# Editing a nanobody against L antigen family member 3

Target, L antigen family member 3 from Neoptera: MTDSSTIVVSLKIPFPSRREAEIAFEVLRIDNEPKRSFIEKSLKLQDNQLLVEFNGQQAKNVRVGVTSFFESLLLCCETLDQFGPPTSEKYEHY

Starting nanobody, numbered sequentially along its chain: ELQLVESGGGLVQAGGSLTVSCAASGRTFSIYLIGWSRQAPGKERELVAGIFSDPETHYADTVKGRFTISRDNAKNTLYLQMNSLKPEDTAMYYCAALTIDSELIAYLYWGQGTQVTVSG

All structures and edit outcomes here are computed predictions, not measurements.

## CDR1 and the target's helical face

Mutant 1. In the binder's CDR1, Y32 rests against target V9 and V66, and L33 against target F70. How would a version carrying Y32R+L33I compare in predicted affinity?

Result: Lower predicted affinity, so the starting sequence remains the working design. The mutant cannot be placed reliably on the target. A charge beside nonpolar residues or a changed shape beside F70 could be responsible.

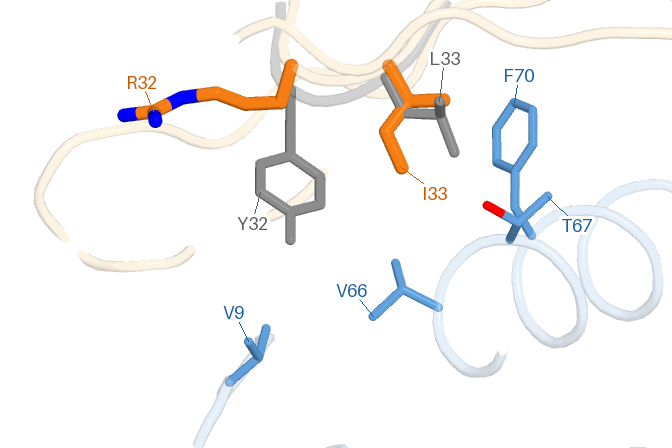
Y32R+L33I near target V9, V66, T67 and F70, with old side chains in gray, new ones in orange and target residues in blue. Dashes in these pictures mark polar contacts in a single prediction; the description keeps to bonds found in a majority of the models.

Mutant 2. Binder I34, also in CDR1, makes no steady contact with the target. Would I34M be expected to give a better binder?

Result: Yes, a far better predicted binder, and I34M enters the working design. M34 only grazes target F70, but contacts appear elsewhere: binder E56 forms a salt bridge with target R63, binder A96 meets F70, and binder L104 makes a backbone-to-backbone hydrogen bond with target K12. Methionine probably acts indirectly, by changing how the loops sit.

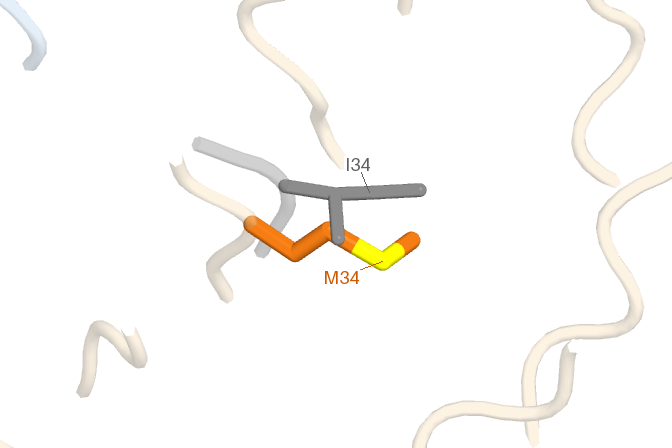
I34M, with no target residue near enough to draw.

## CDR3 and CDR2 around target F70 and R63

Mutant 3. L98 in the binder's CDR3 lies against target F70. How does L98S look for binding?

Result: Very poor; predicted binding deteriorates sharply, and the edit is dropped. No dependable pose emerges. Serine is probably too small and polar to cover the aromatic ring as leucine does.

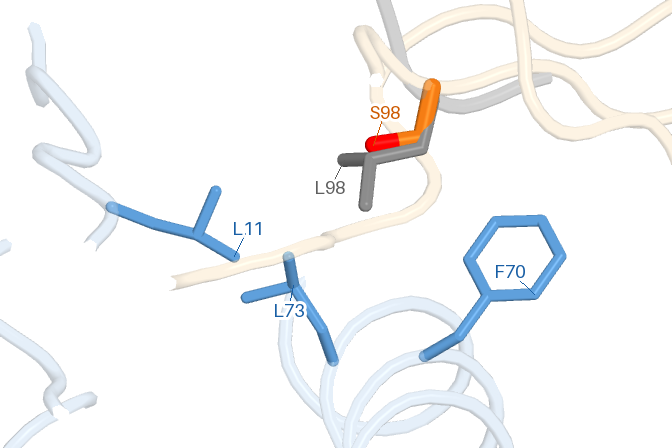
L98S overlaid on the working design's pose, with target L11, F70 and L73.

Mutant 4. Imagine instead L98D, replacing the same leucine against target F70. How would the predicted affinity compare?

Result: Far lower predicted affinity, with no trustworthy pose, so L98 stays. Aspartate is closer to leucine in size, but burying its charge is costly. Both edits suggest that this position needs a hydrophobic side chain.

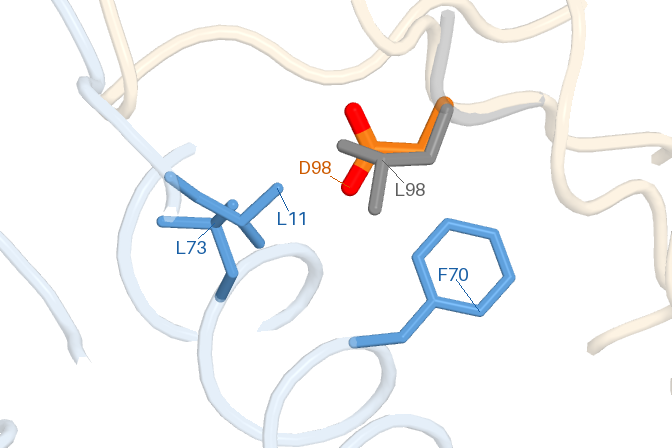
L98D overlaid on the working design's pose, with target L11, F70 and L73.

Mutant 5. Binder D54 in CDR2 forms a salt bridge with target R63, while I105 in CDR3 touches target K12 and P14. Would D54Y+I105Y give a better predicted binder?

Result: No, the prediction is far worse, and neither edit is kept. The binding geometry becomes uncertain. Losing the salt bridge is a plausible cause, though this pair alone cannot assign blame.

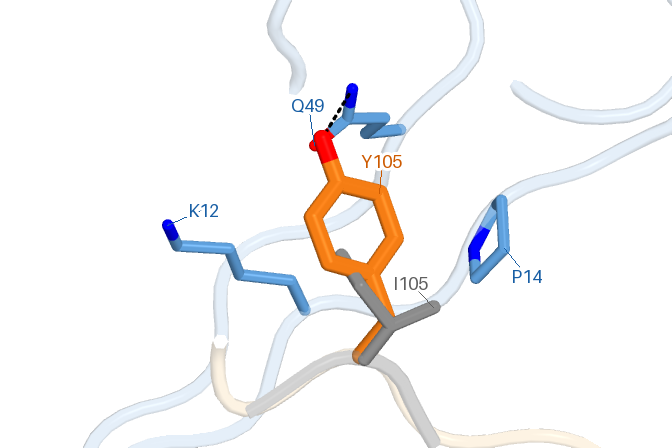
I105Y with target K12, P14 and Q49.

Mutant 6. Binder A97 in CDR3 just brushes target F70. How does A97F look for binding?

Result: Very poor; modelled binding falls steeply, and A97 stays. There is no reliable pose to inspect, but a large ring may crowd the base of the loop.

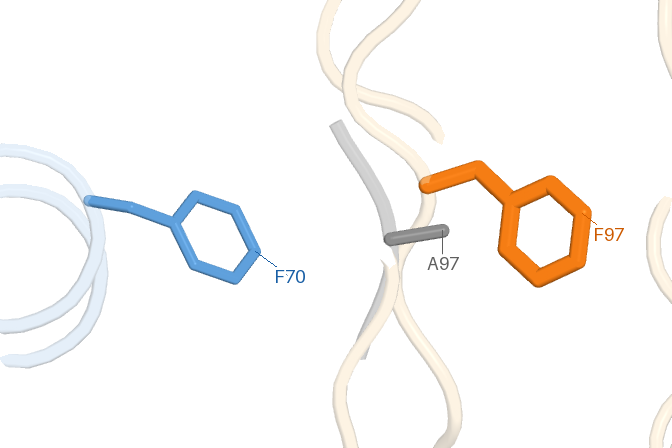
A97F with target F70.

## CDR1 and CDR2 along target R63 to T67

Mutant 7. In the working design, Y32 touches target V9 and V66 only lightly. How would predicted affinity change with Y32V alone?

Result: Predicted affinity is far lower, and Y32 stays. The mutant has no convincing placement. Such light contacts do not explain so large a loss; the ring may help support the binder's own loops.

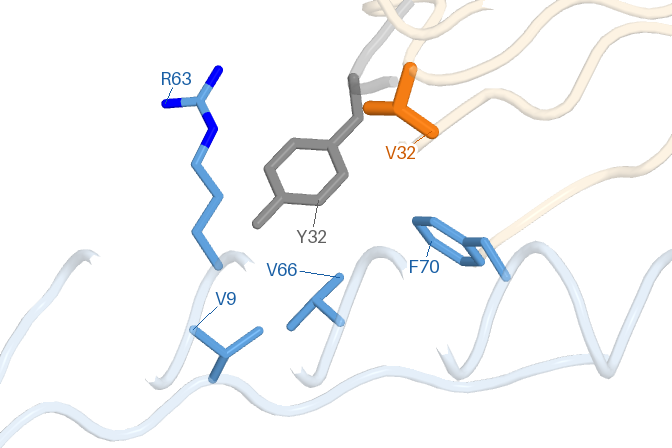
Y32V with target V9, R63, V66 and F70.

Mutant 8. Binder E56 in CDR2 lies along target R63 and pairs with its charge. Would E56G be expected to improve the binder?

Result: No, it gives a worse predicted binder and is set aside. G56 hardly reaches R63. Binder R45 also loses a salt bridge with target E78, and binder H58 loses contact with target V64. Removing the acid and loosening the loop probably both contribute.

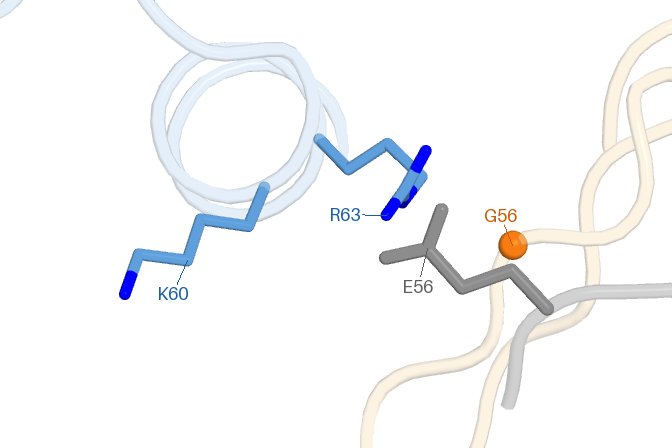
E56G with target K60 and R63.

Mutant 9. Binder H58 in CDR2 sits against target R63, V64 and T67, whereas Y109 in CDR3 has no consistent target contact. How does H58S+Y109L look for binding?

Result: Very poor; predicted binding is much weaker, and the pair is dropped. The pose is unresolved. Serine may be too short to cover the histidine's patch, but Y109L could also matter.

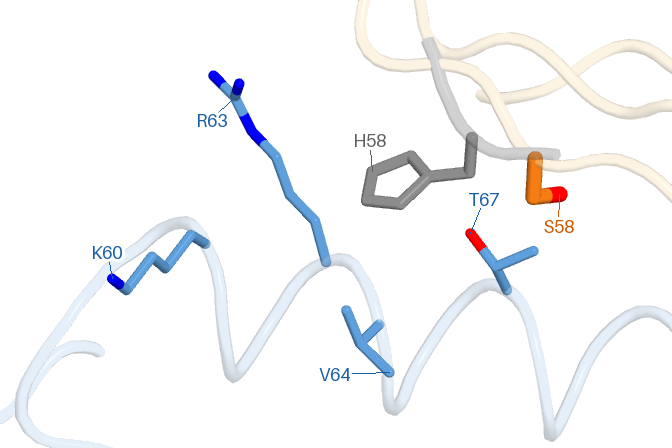
H58S with target K60, R63, V64 and T67.

## The target strand and the surrounding loops

Mutant 10. In the binder's CDR3, I100 contacts target L11, and I105 contacts target K12 and P14. How would I100V+I105Y compare in predicted affinity?

Result: Higher predicted affinity, and both edits join the working design. V100 and Y105 keep the same partners. Binder E103 gains a backbone hydrogen bond to K12, and binder L104 now touches target S10. The loop may fit the strand more closely, though this comparison cannot credit either edit.

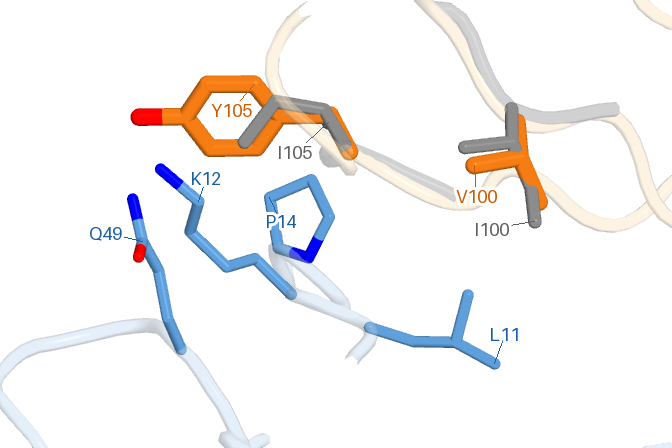
I100V+I105Y with target L11, K12, P14 and Q49.

Mutant 11. Binder D54 still forms its salt bridge with target R63. Would D54Y by itself give a better predicted binder?

Result: No, a far worse predicted binder with no credible pose, so D54 stays. A short acid probably suits R63 much better than a bulky neutral ring does. This edit could account for the loss in mutant 5.

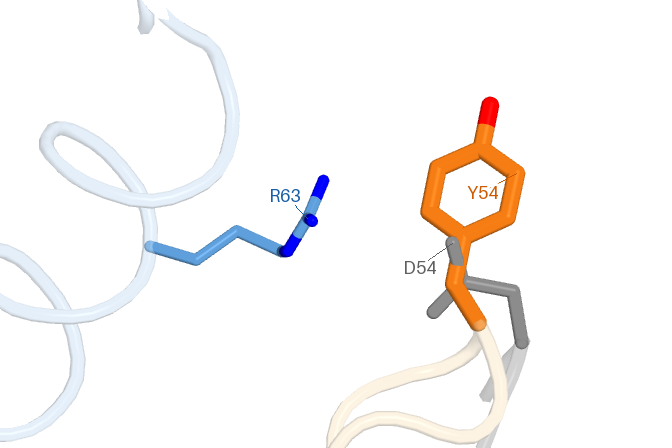
D54Y with target R63.

Mutant 12. Binder L33 leans on target F70, and binder E103 has a backbone hydrogen bond to target K12. How does L33N+E103D look for binding?

Result: Very poor; computed binding drops heavily, and neither edit is kept. The placement is too uncertain to read contacts from. A polar amide beside F70 is a likely liability, although the shorter acid may share the blame.

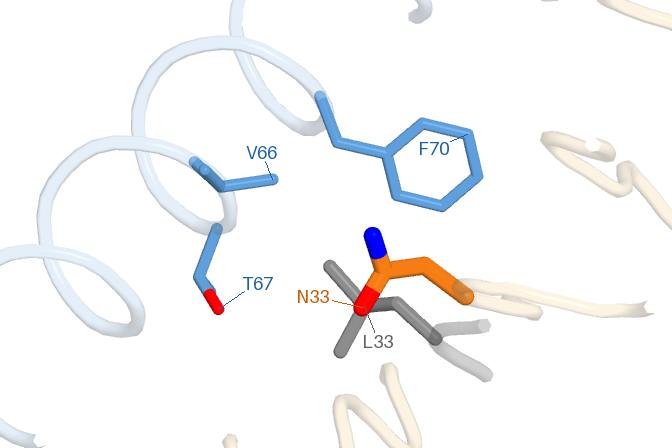
L33N with target V66, T67 and F70.

Mutant 13. Binder M34 makes glancing contact with target F70. How would a version differing only by M34V compare in predicted affinity?

Result: Lower predicted affinity, so M34 stays. V34 has no steady target contact. Target R63 loses its salt bridge with binder E56 and its contact with binder H58, and binder R45 parts from target E78. Methionine outperforms both valine and isoleucine, suggesting that a longer, unbranched chain supports the binding surface better.

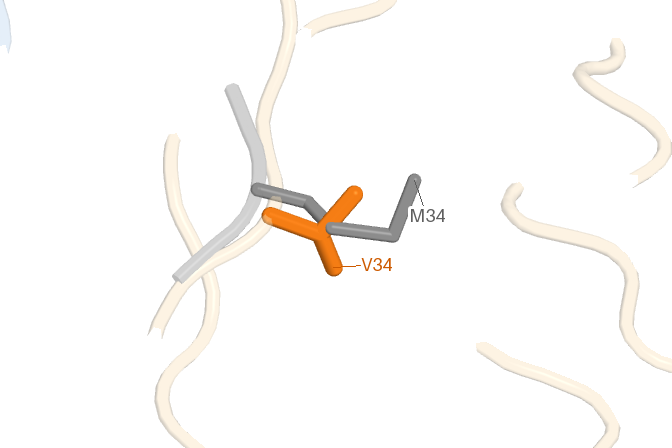
M34V, with no target residue near enough to draw.

Mutant 14. Binder Y105 lies over target K12 and P14. Would the reversal Y105I be expected to give a better binder?

Result: No, a roughly equivalent predicted binder, and the working design keeps Y105. I105 touches the same residues, while binder E103 loses its hydrogen bond to K12 at no evident cost. This points to I100V as the likelier source of the gain in mutant 10.

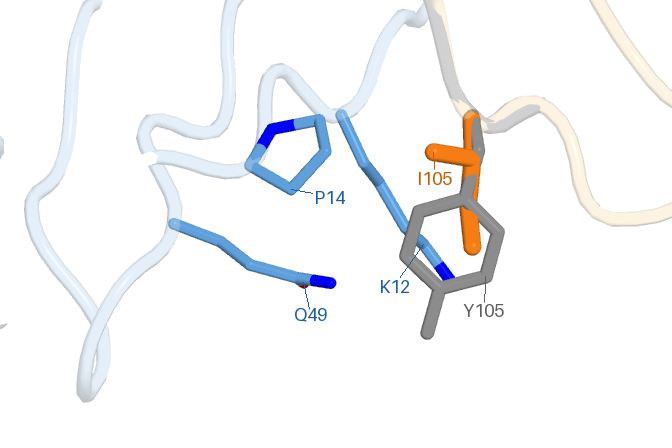
Y105I with target K12, P14 and Q49.

Mutant 15. Binder E103 has its backbone hydrogen bond to target K12, and binder Y105 covers target K12 and P14. How does E103D+Y105V look for binding?

Result: Poor; predicted binding deteriorates, and the pair is dropped. D103 only skims K12, V105 retains both partners, and binder Y32 settles against target V66. Mutant 14 tolerates losing the hydrogen bond, so the contacts offer no clear explanation. Either shortened side chain might fit less well.

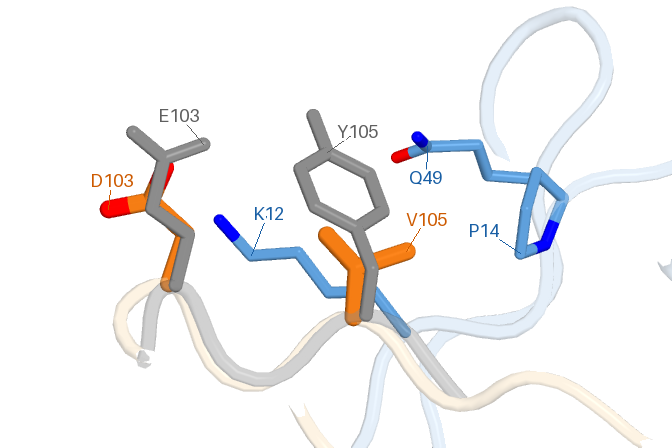
E103D+Y105V with target K12, P14 and Q49.

Mutant 16. Binder F29 in CDR1 has no lasting target contact. Binder L104 touches target S10 and bonds backbone to backbone with target K12. How would F29S+L104G compare in predicted affinity?

Result: Higher predicted affinity, and both edits enter the working design. S29 also lacks steady contact, while G104 gives up S10 but keeps the backbone bond. Glycine may ease the loop's approach to the strand, but the contacts do not explain the gain, and F29S may contribute.

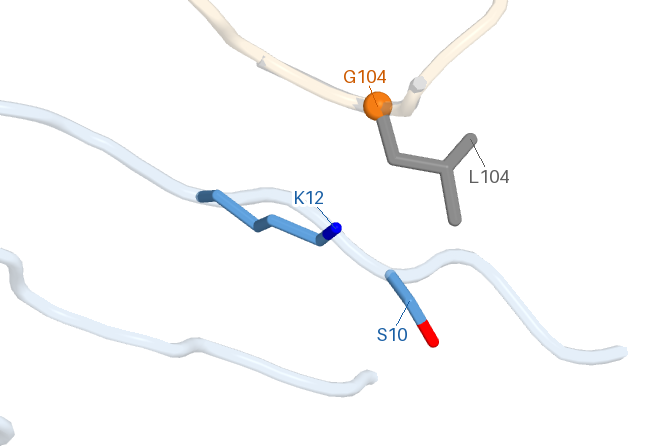
L104G with target S10 and K12.

Mutant 17. Binder Y32 lightly touches target V9 and V66, and Y107 in CDR3 rests on target P14 and H93. Would Y32W+Y107D give a better predicted binder?

Result: No, the prediction is far worse, and neither edit is kept. W32 presses against target V9, L11 and V66, but D107 retains only a faint contact with P14, and binder W110 loses target D81. Losing the ring at 107 may outweigh the added packing, though tryptophan could itself be disruptive.

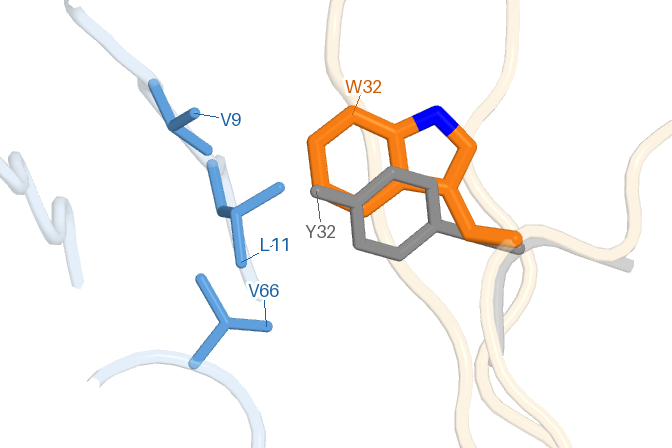
Y32W with target V9, L11 and V66.

## The whole interface

The best design is mutant 16, which carries F29S+I34M+I100V+L104G+I105Y. It is predicted to bind far better than the start, with moderate confidence in its modelled interface.

Final sequence: ELQLVESGGGLVQAGGSLTVSCAASGRTSSIYLMGWSRQAPGKERELVAGIFSDPETHYADTVKGRFTISRDNAKNTLYLQMNSLKPEDTAMYYCAALTVDSEGYAYLYWGQGTQVTVSG

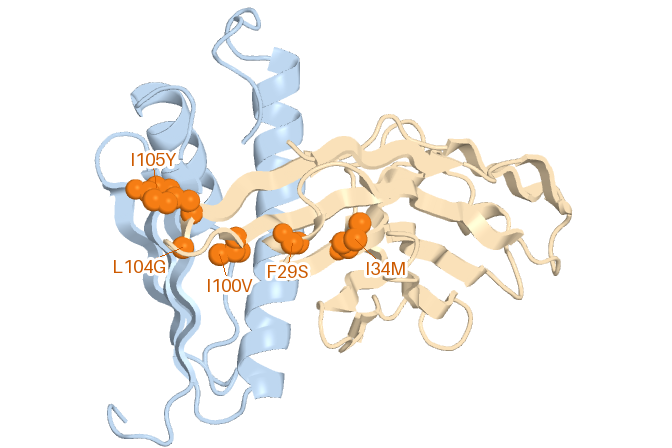
The final complex, with the target in pale blue, the binder in pale orange and side chains that differ from the start as orange spheres.

On the target's helical face, the predictions favor hydrophobic cover for F70 and its neighbours, supplied by binder L33, L47, A96, L98 and L108, with W110 alongside. The evidence is clearest at 98, where both a small polar residue and an acid fare badly. Around target R63, they favor keeping the binder's acids D54 and E56, and probably H58.

Along the target strand, they favor backbone hydrogen bonds from binder 104 and 106 to target K12, and probably a compact valine at 100 against target L11. Tyrosine and isoleucine serve about equally at binder 105, while S29 and G104 are supported only as a pair.

Binder positions with little direct contact matter too: the predictions favor methionine over a branched residue at 34, tyrosine over valine at 32, and alanine over a bulky ring at 97. On the weaker evidence of paired edits, they also discourage a charge at 32, a polar residue at 33 and an acid in place of the ring at 107.